Target, a DUF7253 domain-containing protein (possibly a single domain of it): MARFYGIVGFGNTVEVRPGVMEDVIVEKPYYGDVLRPARSFEQGEKVISDVTASNRISVVADDYANENVFAIRFVEWKGVLWSVSNVEEQRPRLIFRLGEVYNGPRAPAPDSGDE

Starting binder, a nanobody: QVQLQESGGGLVQAGGSLTLSCAVSGLTDDKYNAGWFRQAPGKEREFVAAIGGRIEFSYYTDSVKGRFTISRDNAKNTVFLQMNSLKPEDTAVYYCAAFPPGATLREILKGKAAYWGQGTQVTVSS

Structure prediction before any mutation:
């Protein structure tokens, strides 16, 4: 089992002006493991359609991840941001099933500008 | 305007099954989190199950784990609760709920929903 260390992105839609909604992203690093692909042995199951579904990432969840599990947007793995299609809870772990490449917003860079 | 309409309640024998439906209208964003709550006579409303809109994740109260399944059909904007192996203690009015953006798990469990349905009665006879 390969070790995992990477960024998990959490997103919430907030109203920044009356009638204007934006996604606000919080990014935090997590430690865990890359799991083997899940497989179905049902007859007739097609393997060719599940490349992204074959990758699962287990992370050791903190309070923030557990409280914001419904807001998970992406996981960084192998230098790519992957959307998360499914989450399974196996305390103290959250297990992410990776989806398509994530092309949505990121957390803003820390503001280091002066006045 | 947002409306949640439950259906599928009724009388069922212990050990039986029911499927509750919650039709959601007026919400244009199908990424809302949704849940089911229930209230038995003389008791406070309690959390039953919740489902994510953005990701496939479901959360259940312990007393229904393995018996109830929450699901949704985004094309129909409908949330379901499949209830199997029903017990007399499952007798209650069941309410569908939709949550504001950014609701945490704790807020969902406490029933801090933005919208509620009117409820559907489930009665389980022994």
């Amino acid at each position: 089992m390969a070790r995992f260390y990477g960024i998990v992105g959490f997103g919430n839609t907030v109203e920044v002006r009356p009638g204007v909604m934006e996604d606000v992203i919080v990014e935090k690093p997590y430690y865990g493991d890359v799991l083997r692909p899940a497989r179905s042995f049902e007859q007739g199951e097609k393997v060719i359609s599940d490349v992204t579904a074959s990758n699962r990432i287990s992370v050791v969840a903190d309070d923030y991840a557990n409280e914001n599990v419904f807001a998970i947007r992406f996981v960084e793995w192998k230098g790519v941001l992957w959307s998360v299609s499914n989450v399974e809870e196996q305390r103290p772990r959250l297990i992410f099933r990776l989806g398509e490449v994530y092309n949505g917003p990121r957390a803003p860079a820390p503001d280091s500008g002066d006045e | 305007q947002v409306q949640l309409q439950e259906s599928g309640g009724g009388l069922v024998q212990a050990g039986g099954s029911l499927t509750l439906s919650c039709a959601v209208s007026g919400l244009t964003d199908d990424k809302y989190n949704a849940g089911w709550f229930r209230q038995a006579p003389g008791k406070e409303r309690e959390f039953v199950a919740a489902i994510g809109g953005r990701i496939e994740f479901s959360y259940y109260t312990d007393s229904v784990k393995g018996r109830f399944t929450i699901s949704r059909d985004n094309a129909k904007n409908t949330v379901f609760l499949q209830m199997n192996s029903l017990k007399p203690e499952d007798t209650a009015v069941y309410y569908c709920a939709a949550f504001p953006p950014g609701a945490t798990l704790r807020e969902i469990l406490k029933g801090k929903a933005a919208y509620w349905g009117q409820g559907t009665q489930v009665t389980v006879s022994s």

Residues are numbered sequentially along each chain, not by an antibody scheme. The nanobody meets the target at a loop running from Val69 to Ile72, at Glu67 in a helix, and at strand residues Arg73 and Val84 to Val87. All structures and binding effects here come from computation, not experiment. Each variant swaps binder residues in the working design, the best so far.

Problem: What does Phe57→Ile do in CDR2?

Solution: It is predicted to weaken binding. Ile57 touches the same target residues as the ring, Val69, Phe70 and Val87, but the binder's Ile55 loses Phe70 while its Tyr59 gains Val69 and Phe70. A smaller, branched side chain probably fills this hydrophobic patch less well.

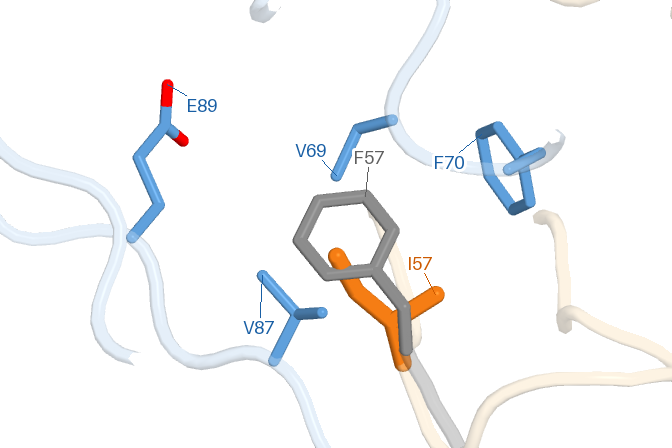
Phe57→Ile beside target Val69, Phe70 and Val87, with the old side chain gray, the new one orange and target residues blue. Here and below, any dashes link polar atoms that lie close in one sampled model; the text goes by what most predictions agree on, which may be fewer bonds.

Problem: How does Asn33→Gln in CDR1 fare with Phe57→Val?

Solution: The modelled interface deteriorates sharply. Both positions keep their target partners, but binder Ile55 leaves Phe70 and binder Glu56 loses a hydrogen bond and packing with Asn86. Valine may be too small, though Gln33 could share the blame.

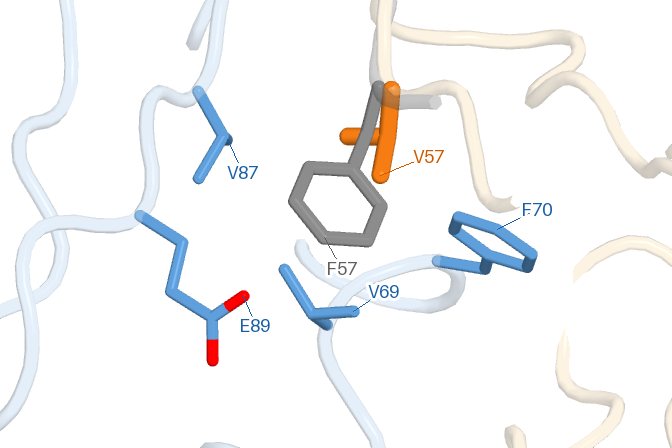
Phe57→Val near target Val69, Phe70 and Val87.

Problem: What follows from Leu105→Arg in CDR3?

Solution: The score is essentially unchanged, and leucine stays. Arg105 keeps the backbone hydrogen bond to target Glu67 and adds a salt bridge to Glu89, but lies near the positive Arg91. Attraction and repulsion may cancel.

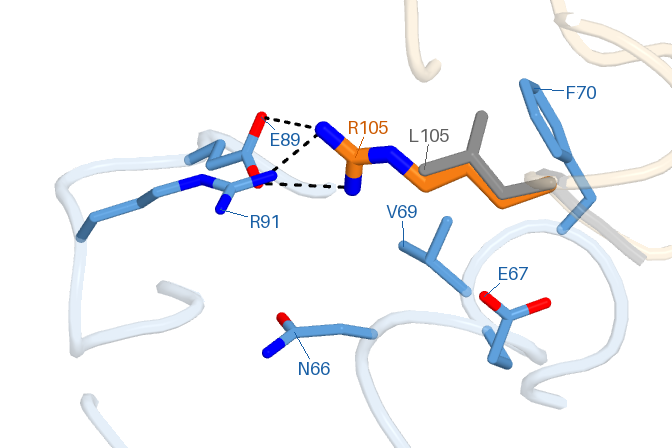
Leu105→Arg with target Glu67, Glu89 and Arg91.

Problem: What about Ile55→Gly with Arg106→Leu?

Solution: The predicted loss is large. Ile55 lay against target Phe70, Ile72, Val84 and Val87, while Arg106 formed a salt bridge with Glu67. Neither replacement holds a steady contact, and binder Glu56 loses hydrogen bonds to Ser85 and Asn86. Hydrophobic packing and a charge pair vanish together, so their costs cannot be separated.

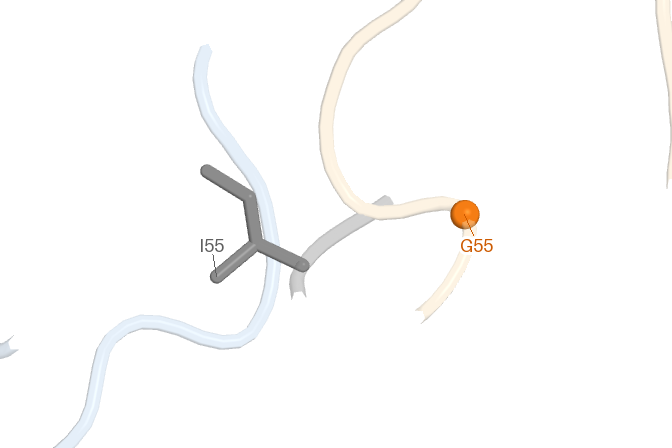
Ile55→Gly, with the old binder laid onto the new pose and no target residue close enough to draw.

Problem: How does Ile108→Val in CDR3 compare?

Solution: It scores below the working design. Val108 still touches target Phe70, and binder Leu105 gains Val69 and Phe70. The contacts do not explain the loss, though one carbon fewer may mean a looser fit.

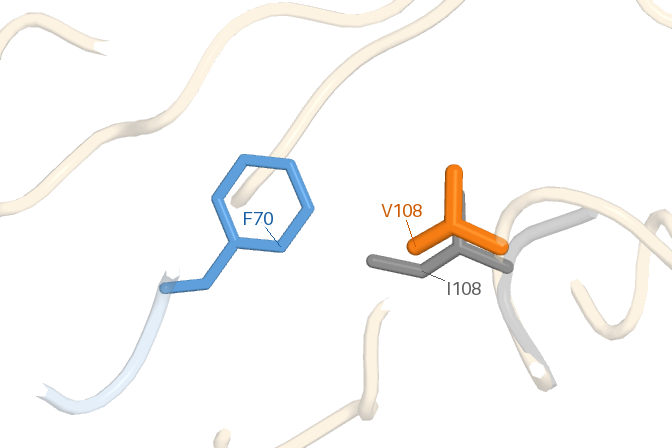
Ile108→Val beside target Phe70.

Problem: What happens with Leu105→Phe?

Solution: Binding is predicted to weaken. The residue keeps its hold on target Glu67 and now also reaches Val69 and Phe70. Touching more need not mean fitting better, and a rigid ring may sit less comfortably here than leucine or arginine.

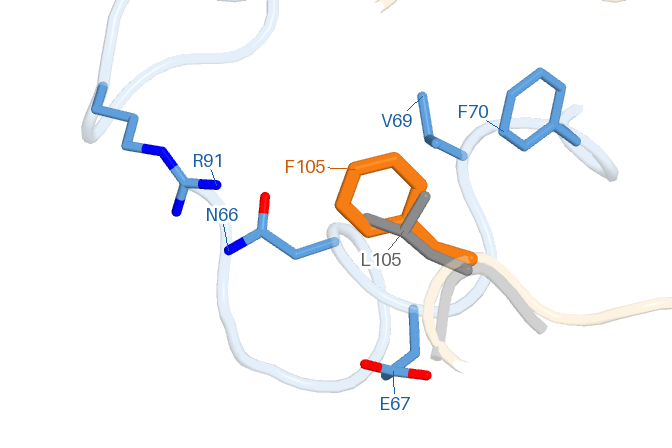
Leu105→Phe with target Glu67, Val69 and Phe70.

Problem: What is the effect of Ala50→Leu in CDR2?

Solution: The variant scores far below the working design. Alanine only grazed target Phe70. Leucine rests against it, while binder Ile55 loses that contact, which suggests crowding around the ring.

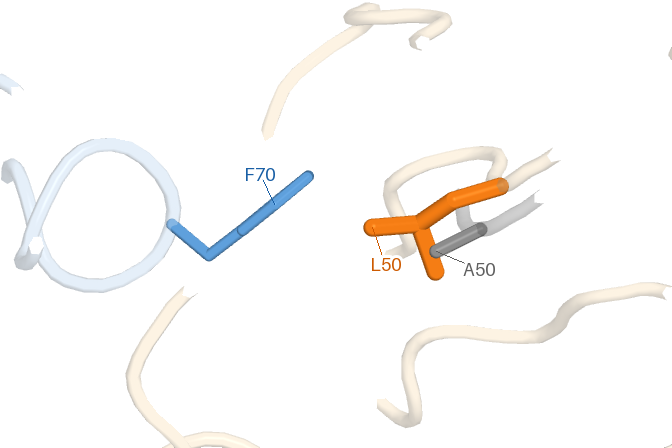
Ala50→Leu next to target Phe70.

Problem: How do Phe57→Met and Arg106→His work together?

Solution: They bring a large predicted loss. Met57 retains target Val69, Phe70 and Val87, though Phe70 trades binder Ile55 for Tyr59. His106, shorter than arginine and mostly neutral, keeps the backbone hydrogen bond to Glu67 but loses the salt bridge and packing. Either swap could be costly.

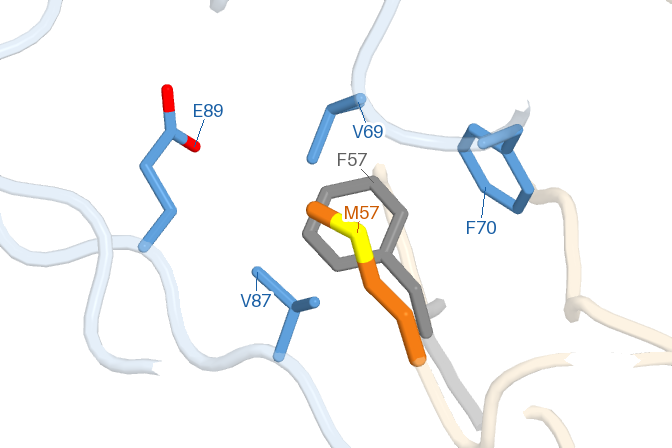
Phe57→Met near target Val69, Phe70 and Val87.

Problem: What comes of Gly52→Ala in CDR2 with Pro101→Leu in CDR3?

Solution: The modelled interface improves, and both swaps enter the working design. Ala52 rests on target Phe70, which glycine only brushed. Binder Ala50 and Tyr59 join it there, while Ile55 gives up Phe70 and Ile72. Pro101 skimmed Thr13, whereas Leu101 also skims Gly11, Phe70, Ala71 and Arg73. The new methyl may fill a gap, or removing proline may let the loop settle; neither is tested alone.

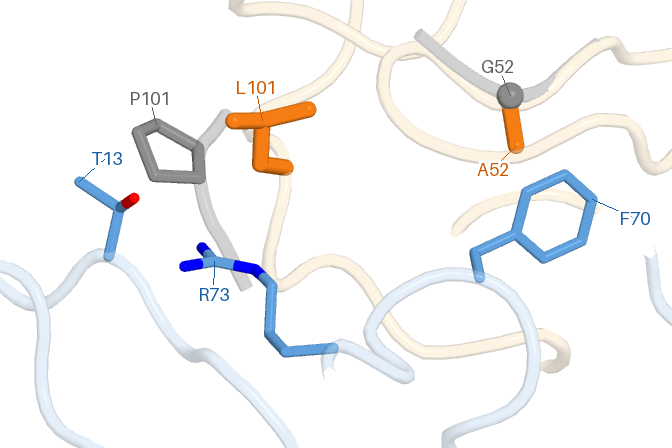
Pro101→Leu and Gly52→Ala with target Thr13, Phe70 and Arg73, the old binder laid onto the new pose.

Problem: How does Asn33→His fare with Gly102→Ala in CDR3?

Solution: The pair is predicted to weaken binding. His33 touches target Phe70 as asparagine did, Ala102 turns faint contacts with Asn12 and Thr13 into packing, and binder Ile55 regains Ile72. Nothing in these contacts accounts for the loss.

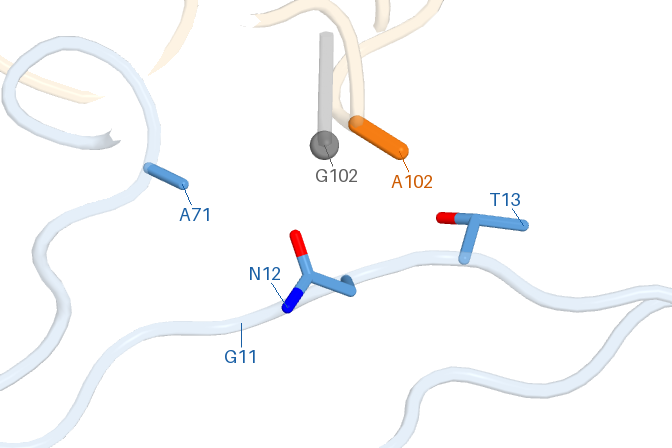
Gly102→Ala with target Gly11, Asn12, Thr13 and Ala71.

Problem: What about Ile55→Met with Thr104→His in CDR3?

Solution: The score falls far below that of the working design. Met55 adds target Phe70 and Ile72 to isoleucine's Val84 and Val87, while His104, like threonine, hardly meets Glu67 and Asn68. The contacts leave the drop unexplained, and either swap may be responsible.

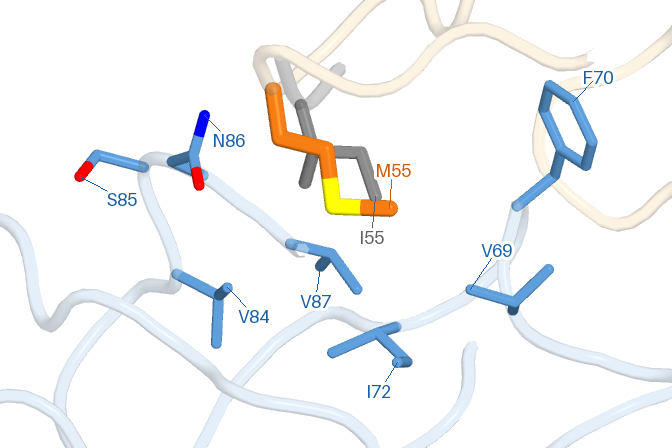
Ile55→Met among target Phe70, Ile72, Val84 and Val87.

Problem: What if Thr104→His is paired with Phe57→Leu?

Solution: The predicted loss is large, and the complex cannot be modelled reliably. Whether Leu57 keeps the ring's contacts with target Val69, Phe70 and Val87 is therefore unknown. His104 appears in two poor variants, which casts suspicion on it without isolating it.

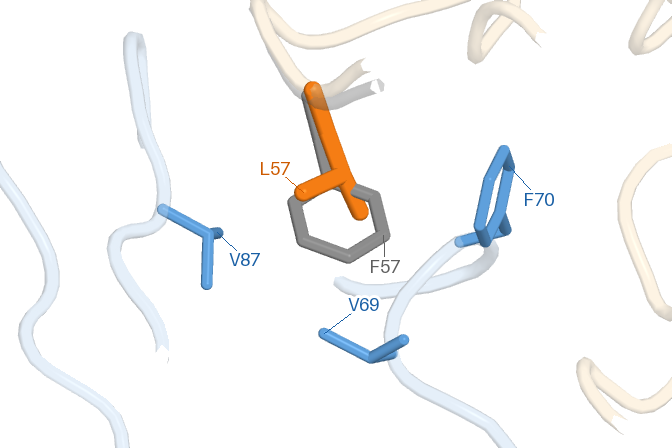
Phe57→Leu with target Val69, Phe70 and Val87.

Problem: How does Asn33→Val combine with Leu105→Phe?

Solution: The modelled interface deteriorates greatly. Val33 stays on target Phe70, and Phe105 reaches it while keeping Glu67, but binder Tyr59 loses Phe70. Phe105 was unfavorable alone in an earlier background, so it plausibly contributes here.

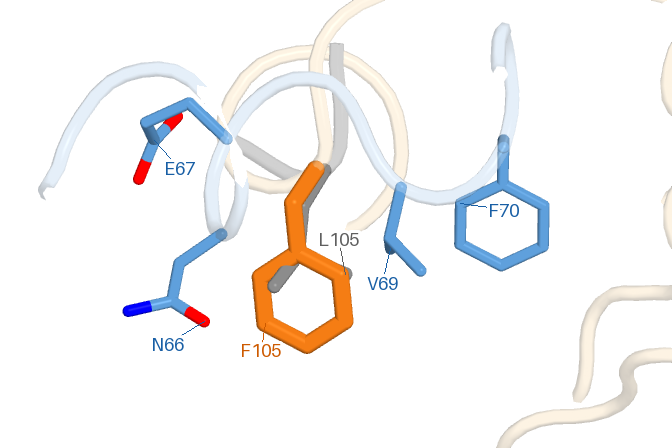
Leu105→Phe near target Glu67, Val69 and Phe70.

Problem: What does Gly102→Asn do?

Solution: It is predicted to strengthen binding and joins the working design. Glycine only brushed this part of the target. Asn102 lies against Gly11 and Asn12 and hydrogen-bonds to Thr13, Asp23 and Arg73. An amide both donates and accepts hydrogen bonds, which probably suits this polar cluster in a way alanine's methyl cannot.

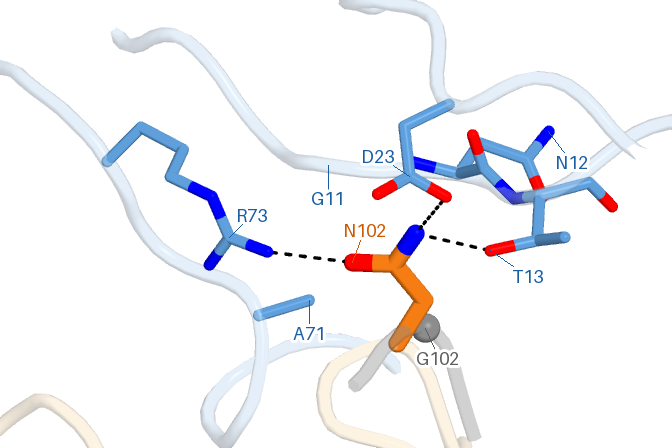
Gly102→Asn among target Gly11, Asn12, Thr13, Asp23 and Arg73.

Problem: What follows from Ala50→Thr with Glu56→Ile, both in CDR2?

Solution: A large predicted loss follows. Ile56 keeps the backbone pairing with target Ser85 and Val87 but loses glutamate's hydrogen bonds to Asn86. Thr50 stays on Phe70, while binder Tyr59 leaves it and Asn102 loses Gly11 and Asp23. Lost polar bonds and crowding at position 50 are both plausible causes.

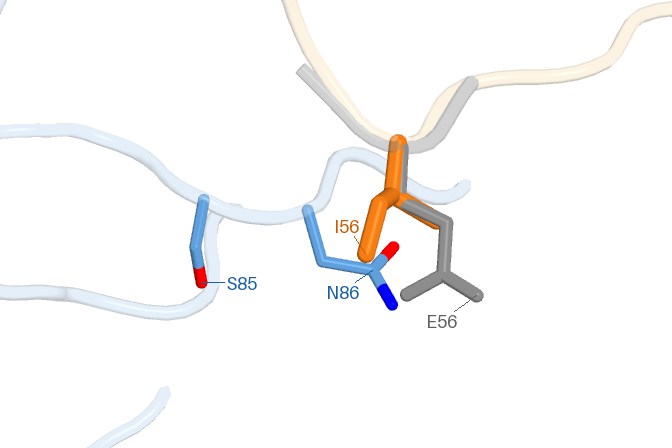
Glu56→Ile beside target Ser85 and Asn86.

Problem: How does Phe57→Leu fare with Arg106→Tyr?

Solution: The variant scores far below the working design. Leu57 holds target Val69 and Phe70 but no longer reaches Val87. Uncharged Tyr106 keeps only the backbone hydrogen bond to Glu67, and binder Arg54 and Asn102 both lose contact with Arg73. Reduced packing and the missing charge may each matter.

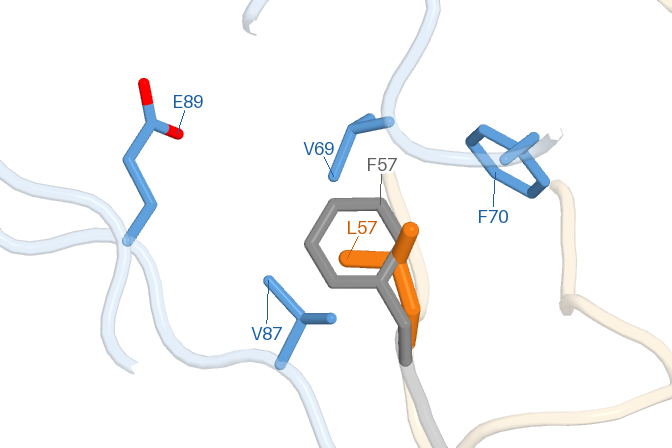
Phe57→Leu with target Val69, Phe70 and Val87.

Problem: What comes of Ile51→Val with Ile55→Phe, both in CDR2?

Solution: The result is a predicted gain, and both swaps are carried forward. Ile55 touched only target Val84 and Val87, whereas Phe55 also spans Phe70, Ile72 and Ser85, although binder Glu56 loses its backbone hydrogen bond to Asn86. Position 51 remains at the fringe of Phe70. A broad ring bridging loop and strand is the likelier cause, but it is not isolated from Val51.

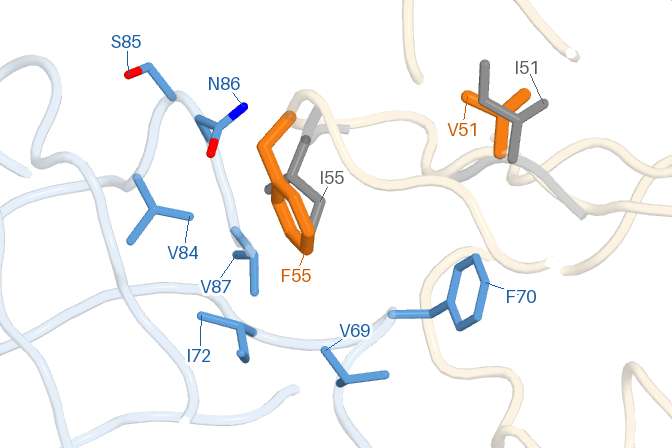
Ile55→Phe and Ile51→Val with target Phe70, Ile72, Val84, Ser85 and Val87.

Problem: What does Phe55→Tyr do?

Solution: It scores level with the working design, so phenylalanine stays. Tyr55 keeps the ring's packing and adds hydrogen bonds to the target backbone from Val69 to Ile72, while binder Arg54 loses its packing on Arg73. The cost of taking the hydroxyl out of water may offset its new bonds.

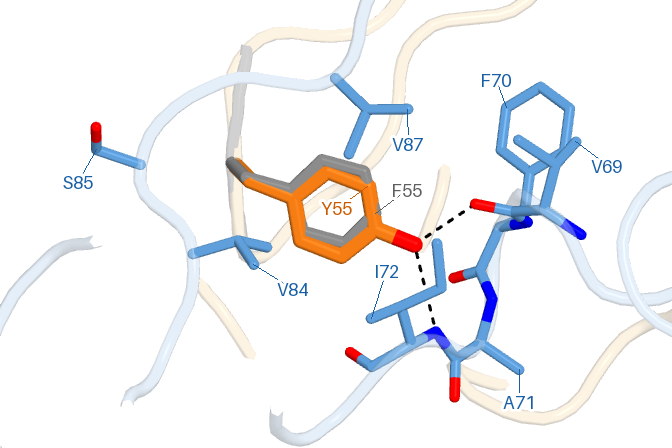
Phe55→Tyr with target Val69 to Ile72, Val84, Ser85 and Val87.

The best design carries Ile51→Val, Gly52→Ala, Ile55→Phe, Pro101→Leu and Gly102→Asn. It scores far above the start, and its interface is predicted with confidence.

Its sequence: QVQLQESGGGLVQAGGSLTLSCAVSGLTDDKYNAGWFRQAPGKEREFVAAVAGRFEFSYYTDSVKGRFTISRDNAKNTVFLQMNSLKPEDTAVYYCAAFPLNATLREILKGKAAYWGQGTQVTVSS

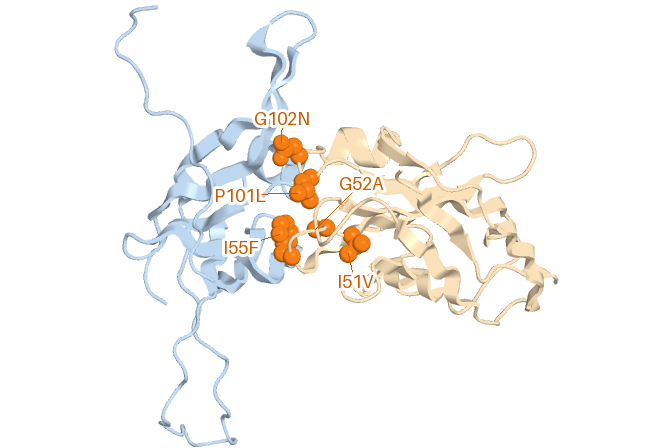
The whole final complex, with the target pale blue, the binder pale orange and side chains that differ from the start as orange spheres.

The predictions favor a binder that surrounds target Phe70 with closely fitted side chains: small alanines at 50 and 52, isoleucine at 108 and phenylalanine at 57, supported by Asn33 and Tyr59. At 55 they favor an aromatic ring, phenylalanine or tyrosine, linking that loop to the Val84 to Val87 strand.

Around this core, they favor polar partners. Binder Glu56 pairs its backbone with the strand and hydrogen-bonds to Asn86, Asn102 meets Thr13, Asp23 and Arg73, and Thr104, Leu105 and Arg106 hold Glu67. The case for keeping Asn33, Glu56, Thr104 and Arg106 rests on paired swaps, and Arg106's salt bridge is absent from the final model.

The predictions argue against extra bulk at 50, a non-aromatic side chain at 57, a shorter one at 108 and phenylalanine at 105. Added salt bridges or hydrogen bonds can leave the score unchanged, so judge each by its neighbors.